# A minibinder against the helical face of hydroxymethylbilane synthase

The target was hydroxymethylbilane synthase from Peptoniphilaceae, with this sequence: MARIQAQSIQKIFEATGYETEIKVITTKGDRVRNLPIDQVGKNGVFVGELERALVAKEVDVAIHSLKDMSSKIPEGFTLAPPPKAPRVEDVYVSKRANILRDDLNGHMVATGSNRRKAQLLHFFPRAKTVPVRGNIQTRIQKMEESEADGTILAYAGLERAALTDKISLVLDPREFIPSPCQGILGIEVSEARHDLIEVLEAAADPVTRFRMIIERKFQITLSASCQSPIGIYTEFTKDGVRLHGCYAKNVDSPLRFARVDTTIETALKDVVILAKQVKYE

The starting design was a 94-residue minibinder: MKEYEVKLPDGRKLILELYKDKDGKIHLRVYDEDKKRILYRYNHEPNKSYYRYKGKLLFVFVINFDGQEYFWILFIRDNGDGTFEVAELYVSVL

Computed backbone of the complex, before any changes:
Amino acid sequence: MARIQAQSIQKIFEATGYETEIKVITTKGDRVRNLPIDQVGKNGVFVGELERALVAKEVDVAIHSLKDMSSKIPEGFTLAPPPKAPRVEDVYVSKRANILRDDLNGHMVATGSNRRKAQLLHFFPRAKTVPVRGNIQTRIQKMEESEADGTILAYAGLERAALTDKISLVLDPREFIPSPCQGILGIEVSEARHDLIEVLEAAADPVTRFRMIIERKFQITLSASCQSPIGIYTEFTKDGVRLHGCYAKNVDSPLRFARVDTTIETALKDVVILAKQVKYE
Amino acid sequence: MKEYEVKLPDGRKLILELYKDKDGKIHLRVYDEDKKRILYRYNHEPNKSYYRYKGKLLFVFVINFDGQEYFWILFIRDNGDGTFEVAELYVSVL
């Protein structure tokens, strides 16, 4: 999966005449927990291996799924503008045939996501969950080998893996709200690398960049823990923009939903209102 | 080439330049008021179509100026005669 995401960015740079090489870096969450304090990066605890490699100039650009990144970027670096993101929706992948939406009420669903679990149980109170981890292919395989009836995945992940034929049901993002920035690539680069930033600016998708900025502002305003279920969906309507949000303090807390009608020019201000509504009602 | 004076929410001024290169592609530049510092460059990617929103070309970007980030939403009118102009510009503190 990481190599496929990097290949799309590689093509952008190669189209402008750069020679490129992809270096796959394995994230090591368990190793970070066990590392001596003097190996933590200069910006504090929890600097990831991708960001270490970027700071050490072992790579020129660091690429991963934006929804998985922390809200903070190391000093001297920036998020470059993203290319067009694929579809934002969550999907249900089931080993059962002929799935309708209401069939989820009573299904056992494999998921490791508090956002998906909280929303699943909110809409389908008789559903049950079991944890699952791994890449998309691994999660599908583990679901199929278990007692689970299905799993919830991002459409974007299945599309990138050429597995959209596995989709049983596309979940309506106005109800089952995606993770902030779902489907958007996170591209970290040094602020000093104006040459790289200019290439990425030229290739960027303005709607995807708008989503990135608005949905990250939502996350920052909530200032929630990594365990908090958080969702936001940016809907473009005939008359403007509709922001759909959900939040719970933790998976055991009541899940709150809100929406705000706004415009492309006022959405940055109004997403703060949405964040306050889902957090405080 | 067209130049536009842009007033930031804090009252400071920046200069937005809009020009078309020899191949007909849009370029944007943003400078500080005295044009001593370039703060933002947009060069059109070869073969990329412009994004249209409600009949205008849409550009979305962020400019860092002296440690403050500003969110820019820029609408450009294609006049149909080979010229472009700024139709709407919204700048807010990020």

The site was mostly helical. Its nonpolar middle included the target's P206, V207, F210, I213 and L268, with I264 in an adjoining loop. Around these lay the target's acidic E191, E198, E201 and E265 and its basic R209. The binder met this surface with several strands and the loops between them.

All the structures here were computed, and every effect on binding comes from a calculation, not an experiment. Each step made one or two substitutions in the incumbent, the best design so far, and was compared with it.

## The loop after strand 4

The first step, K48->E + I63->V, was predicted to destabilize the complex severely. The binder's K48 had hydrogen-bonded to the backbone of the target's A202 and A204 and rested against A203, while I63, on strand 5, had no consistent contact. The variant could not be placed on the target with confidence, so its contacts were unknown. A glutamate side chain cannot donate hydrogen bonds as lysine does, and an acidic neighborhood may have repelled it, but the paired substitutions could not be judged separately.

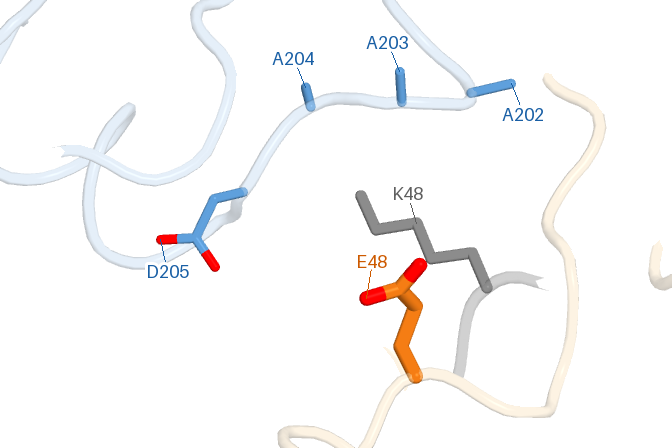
K48->E near the target's A202, A203 and A204, with the variant laid onto the earlier pose (old side chain gray, new one orange, target residues blue). Each close-up shows one of several predicted models, with close polar atoms joined by dashes; the text counts only contacts that most of the models share.

Y51->L gave a predicted loss. The tyrosine had lain against the target's P206 and V207. The leucine kept V207 but touched F236 and I264 in place of P206, and the binder's L58 and V60 also came off that proline. The broad ring may have helped seat this whole part of the binder.

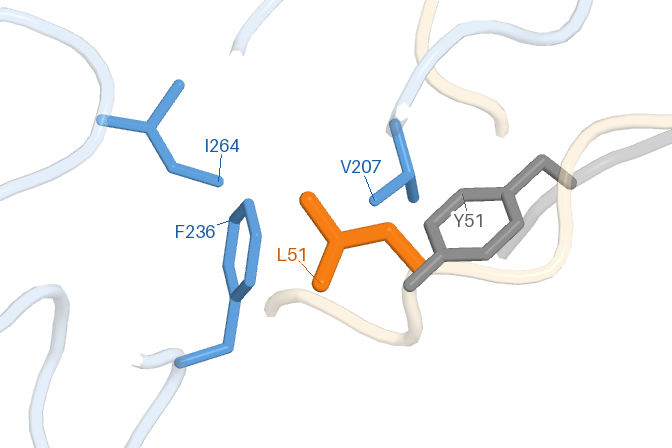
Y51->L with the target's V207, F236 and I264, the old binder laid onto the new pose.

## Strand 6 over the nonpolar middle

F71->L + V93->A was expected to hurt. The binder's F71 had spanned the target's F210, I213 and L268, whereas leucine reached only I213, and the binder's V62 lost its own contact with I213. Position 93 merely grazed the target's L268 with either side chain. Poorer coverage of the patch was the likelier cause, though it was not isolated, and the starting design stayed the incumbent.

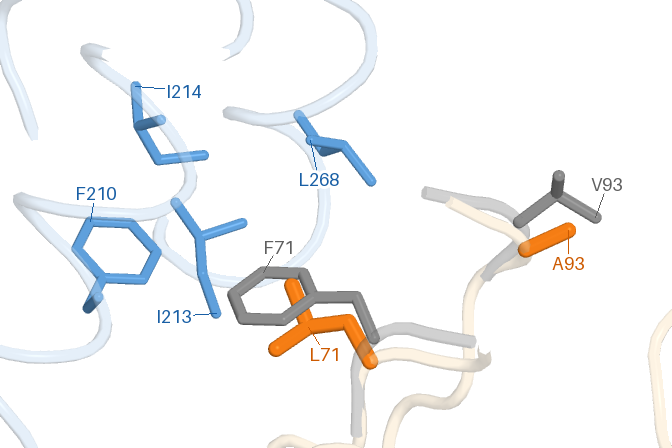
F71->L + V93->A with the target's F210, I213, I214 and L268.

## Strand 4 and the acidic edge

A large predicted loss followed Y40->E + Y42->M. The binder's Y40 had both hydrogen-bonded to and leaned on the target's E201, and Y42 had covered E201 and A202. Now a glutamate sat close to E201, like charge against like, and the methionine only brushed E201 and R209. The binder's E88 also came near the target's E265, adding another acidic pairing.

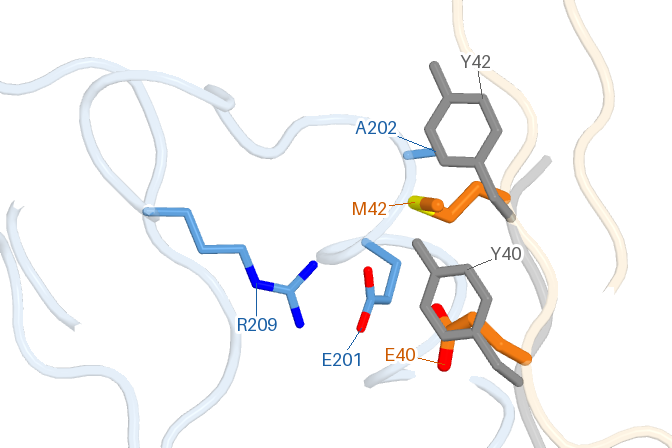
Y40->E + Y42->M with the target's E201, A202 and R209.

Y42->E, on its own, was predicted to diminish binding sharply. The ring's packing on the target's E201 and A202 gave way to a carboxylate beside E201. Both replacements at position 42 had given up that packing, which suggested that the ring mattered, with repulsion probably adding to the cost here.

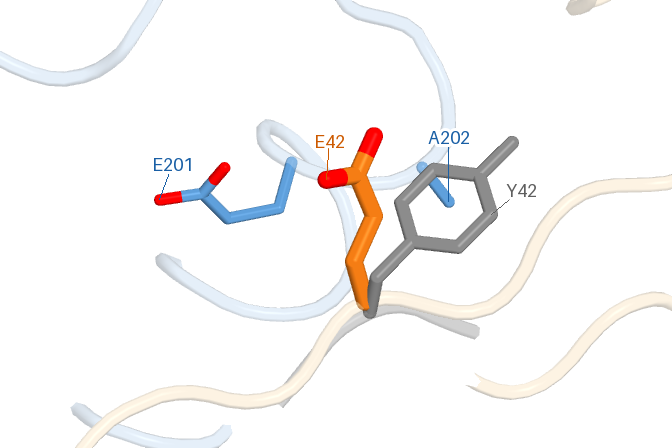
Y42->E with the target's E201 and A202.

## Around the target's I264 and A202

F75->L was predicted to stabilize the complex, and this variant became the incumbent. Both side chains, on strand 6, packed against the target's I264, so the contacts did not explain the gain. Perhaps the smaller, more flexible leucine fitted the isoleucine more comfortably.

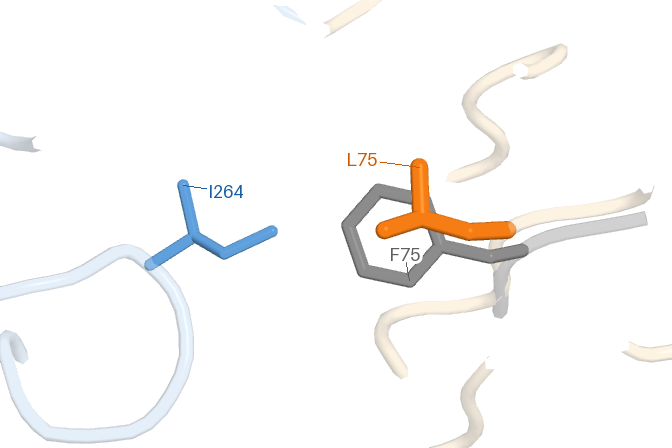
F75->L with the target's I264.

With E45->N, predicted binding was essentially unchanged, and the substitution was not kept. The glutamate had touched the target's A202, but the asparagine found no steady partner. The binder's H44 took up A202, its Y50 met P206 and its F71 reached I214, while K48 lost its hydrogen bonds to the target backbone. These shifts may have cancelled out. They also suggested that the lost lysine bonds alone could not account for the first step's result.

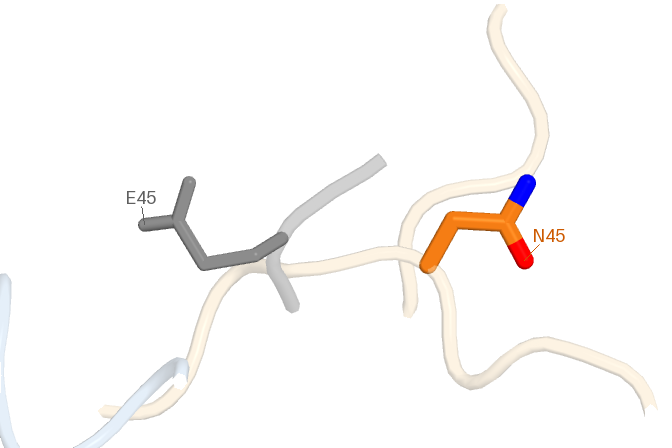
E45->N, with the old binder laid onto the new pose and no target residue near enough to be drawn.

Y53->F was expected neither to help nor to hurt, and the incumbent stood. In the incumbent, this loop tyrosine lay against the target's F236 and I264. Phenylalanine kept both and added D239 and G240, and the binder's K54 also touched D239. The hydroxyl appeared dispensable, and the wider footprint brought no evident benefit.

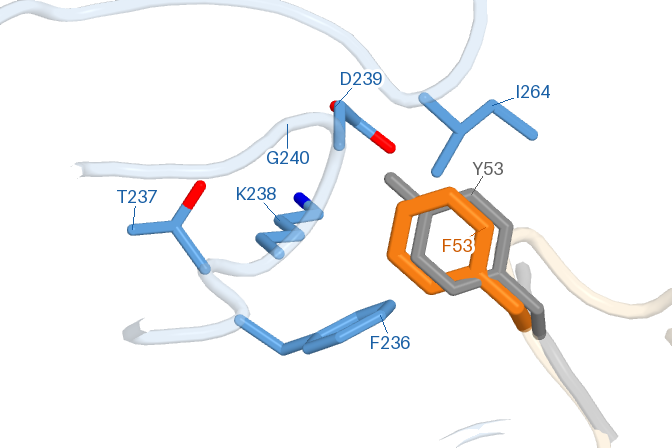
Y53->F with the target's F236, D239, G240 and I264.

## Strand 5 and its surroundings

F61->H was predicted to destabilize the complex greatly. The phenylalanine had scarcely touched the target's R209, and the histidine variant gave no reliable pose, so direct contacts offered little explanation. Since side chains alternate between the faces of a strand, F61 presumably pointed away from the side used by V60 and V62. It may have supported the binder's own fold in a way that a more polar ring could not.

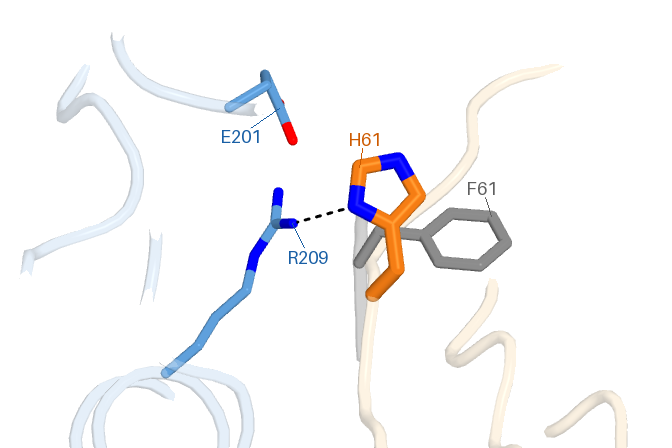
F61->H with the target's E201 and R209.

E45->A + N64->K produced a predicted gain, and both substitutions joined L75 in the new incumbent. Alanine preserved the contact with the target's A202 while removing a negative charge near the acidic edge. On strand 5, N64 had lacked a steady partner, and the longer, positive lysine formed a salt bridge with the target's E191. That bridge was an attractive explanation, since removing the charge at position 45 with asparagine had made no difference. Still, neither substitution was tried alone.

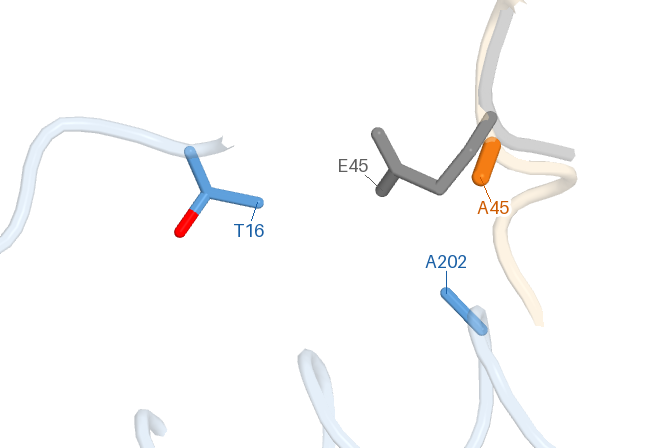
E45->A with the target's T16 and A202.

## The central patch and the target's E265

I73->Y was expected to hurt badly. The isoleucine had packed against the target's F210 and I264. Tyrosine kept I264 but left F210 for E265, and contacts loosened elsewhere: the binder's Y53 came off F236, L58 off P206, and V60 stopped packing against R209. The binder's K54 gained a salt bridge to E265, although its E88 approached the same acid. The long, polar-tipped ring probably did not fit the space and shifted the sheet.

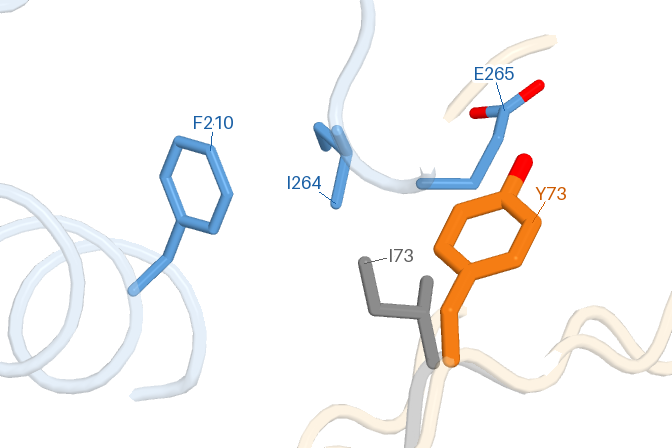
I73->Y with the target's F210, I264 and E265.

For V60->E + F71->W, the predicted loss was large. The binder's V60 had packed on the target's P206, R209 and F210, with a backbone hydrogen bond to R209. Glutamate kept most of this and added a salt bridge to R209, but lost F210. Tryptophan retained the partners of F71 and added I214. The new contacts looked favorable, yet a charge beside the nonpolar patch is costly to strip of water, and the larger ring may have crowded its neighbors. Either could have been responsible.

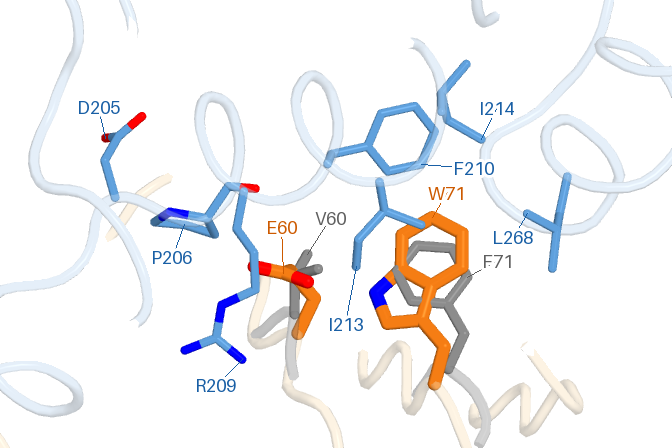
V60->E + F71->W with the target's P206, R209, F210, I213, I214 and L268.

F71->Y + Y90->F was predicted to diminish binding. Tyrosine at 71 held the target's I213 and L268 but lost F210, perhaps because its hydroxyl suited that nonpolar surface poorly. On strand 7, phenylalanine at 90 packed against the target's E265 as tyrosine had. The binder's L58 picked up I264, and its E88 again drew close to E265. The loss could not be assigned to one substitution.

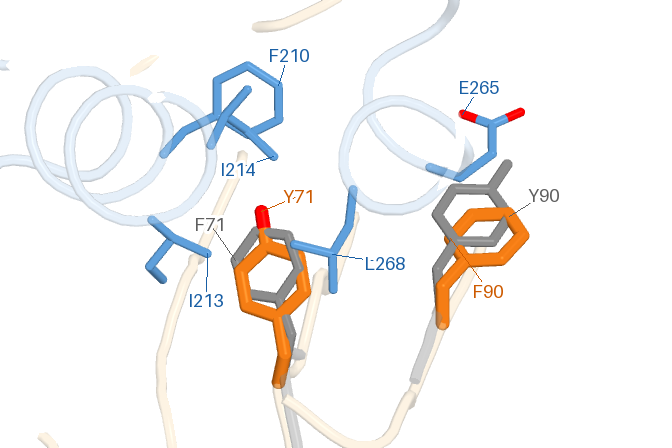
F71->Y + Y90->F with the target's F210, I213, E265 and L268.

Y90->L was predicted to destabilize the complex substantially. The tyrosine had rested on the target's E265, and with leucine there was no trustworthy pose to examine. Phenylalanine had preserved the contact, so a flat ring may have been important here, either against the target or within the binder.

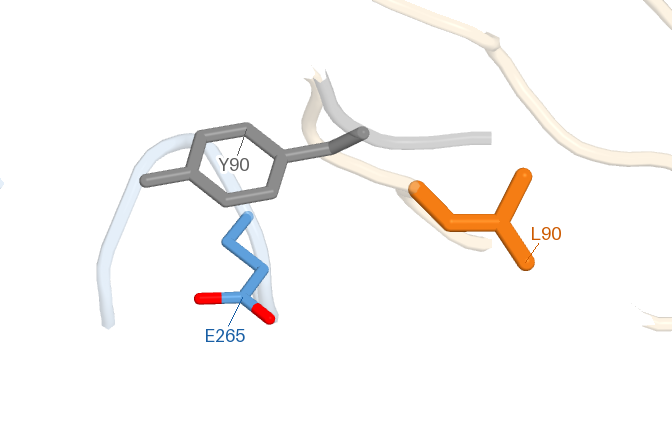
Y90->L near the target's E265, with the variant laid onto the earlier pose.

## The resulting interface

The best design overall carried E45->A + N64->K + F75->L. It had a confidently modelled interface and was predicted to bind better than the start.

Its sequence was: MKEYEVKLPDGRKLILELYKDKDGKIHLRVYDEDKKRILYRYNHAPNKSYYRYKGKLLFVFVIKFDGQEYFWILLIRDNGDGTFEVAELYVSVL

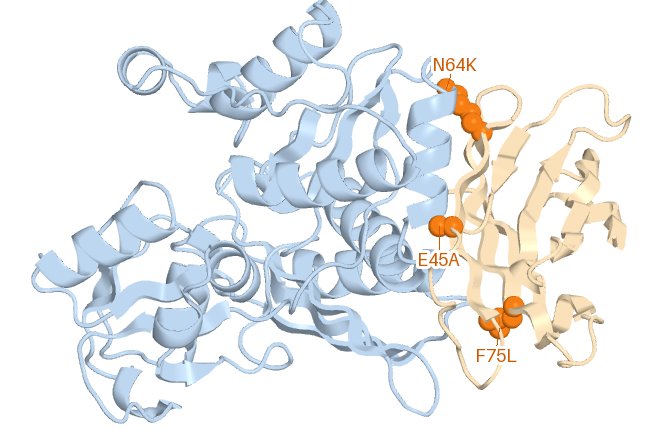
The whole final complex, with the target pale blue, the binder pale orange and the side chains changed from the start as orange spheres.

The predictions favored a close nonpolar fit over the target's P206, F210, I213, I264 and L268, supplied by the binder's V60, F71, I73 and L75 and flanked by Y51 and a ring at 53. Contact with the target's F210 seemed especially valuable: every variant in which position 60, 71 or 73 lost it fared worse, though most carried a second substitution. At 75, leucine was preferred to phenylalanine.

At the acidic rim, the predictions favored tyrosines at 40 and 42 against the target's E201 and an aromatic ring at 90 against E265. The best design also kept R41 paired with the target's E198 and K48 on its backbone, and added K64 opposite E191 together with a small A45. The changes to avoid were acids near the target's E201, bulky or charged replacements over the central patch, and histidine in place of the binder's F61, however little that residue touched the target.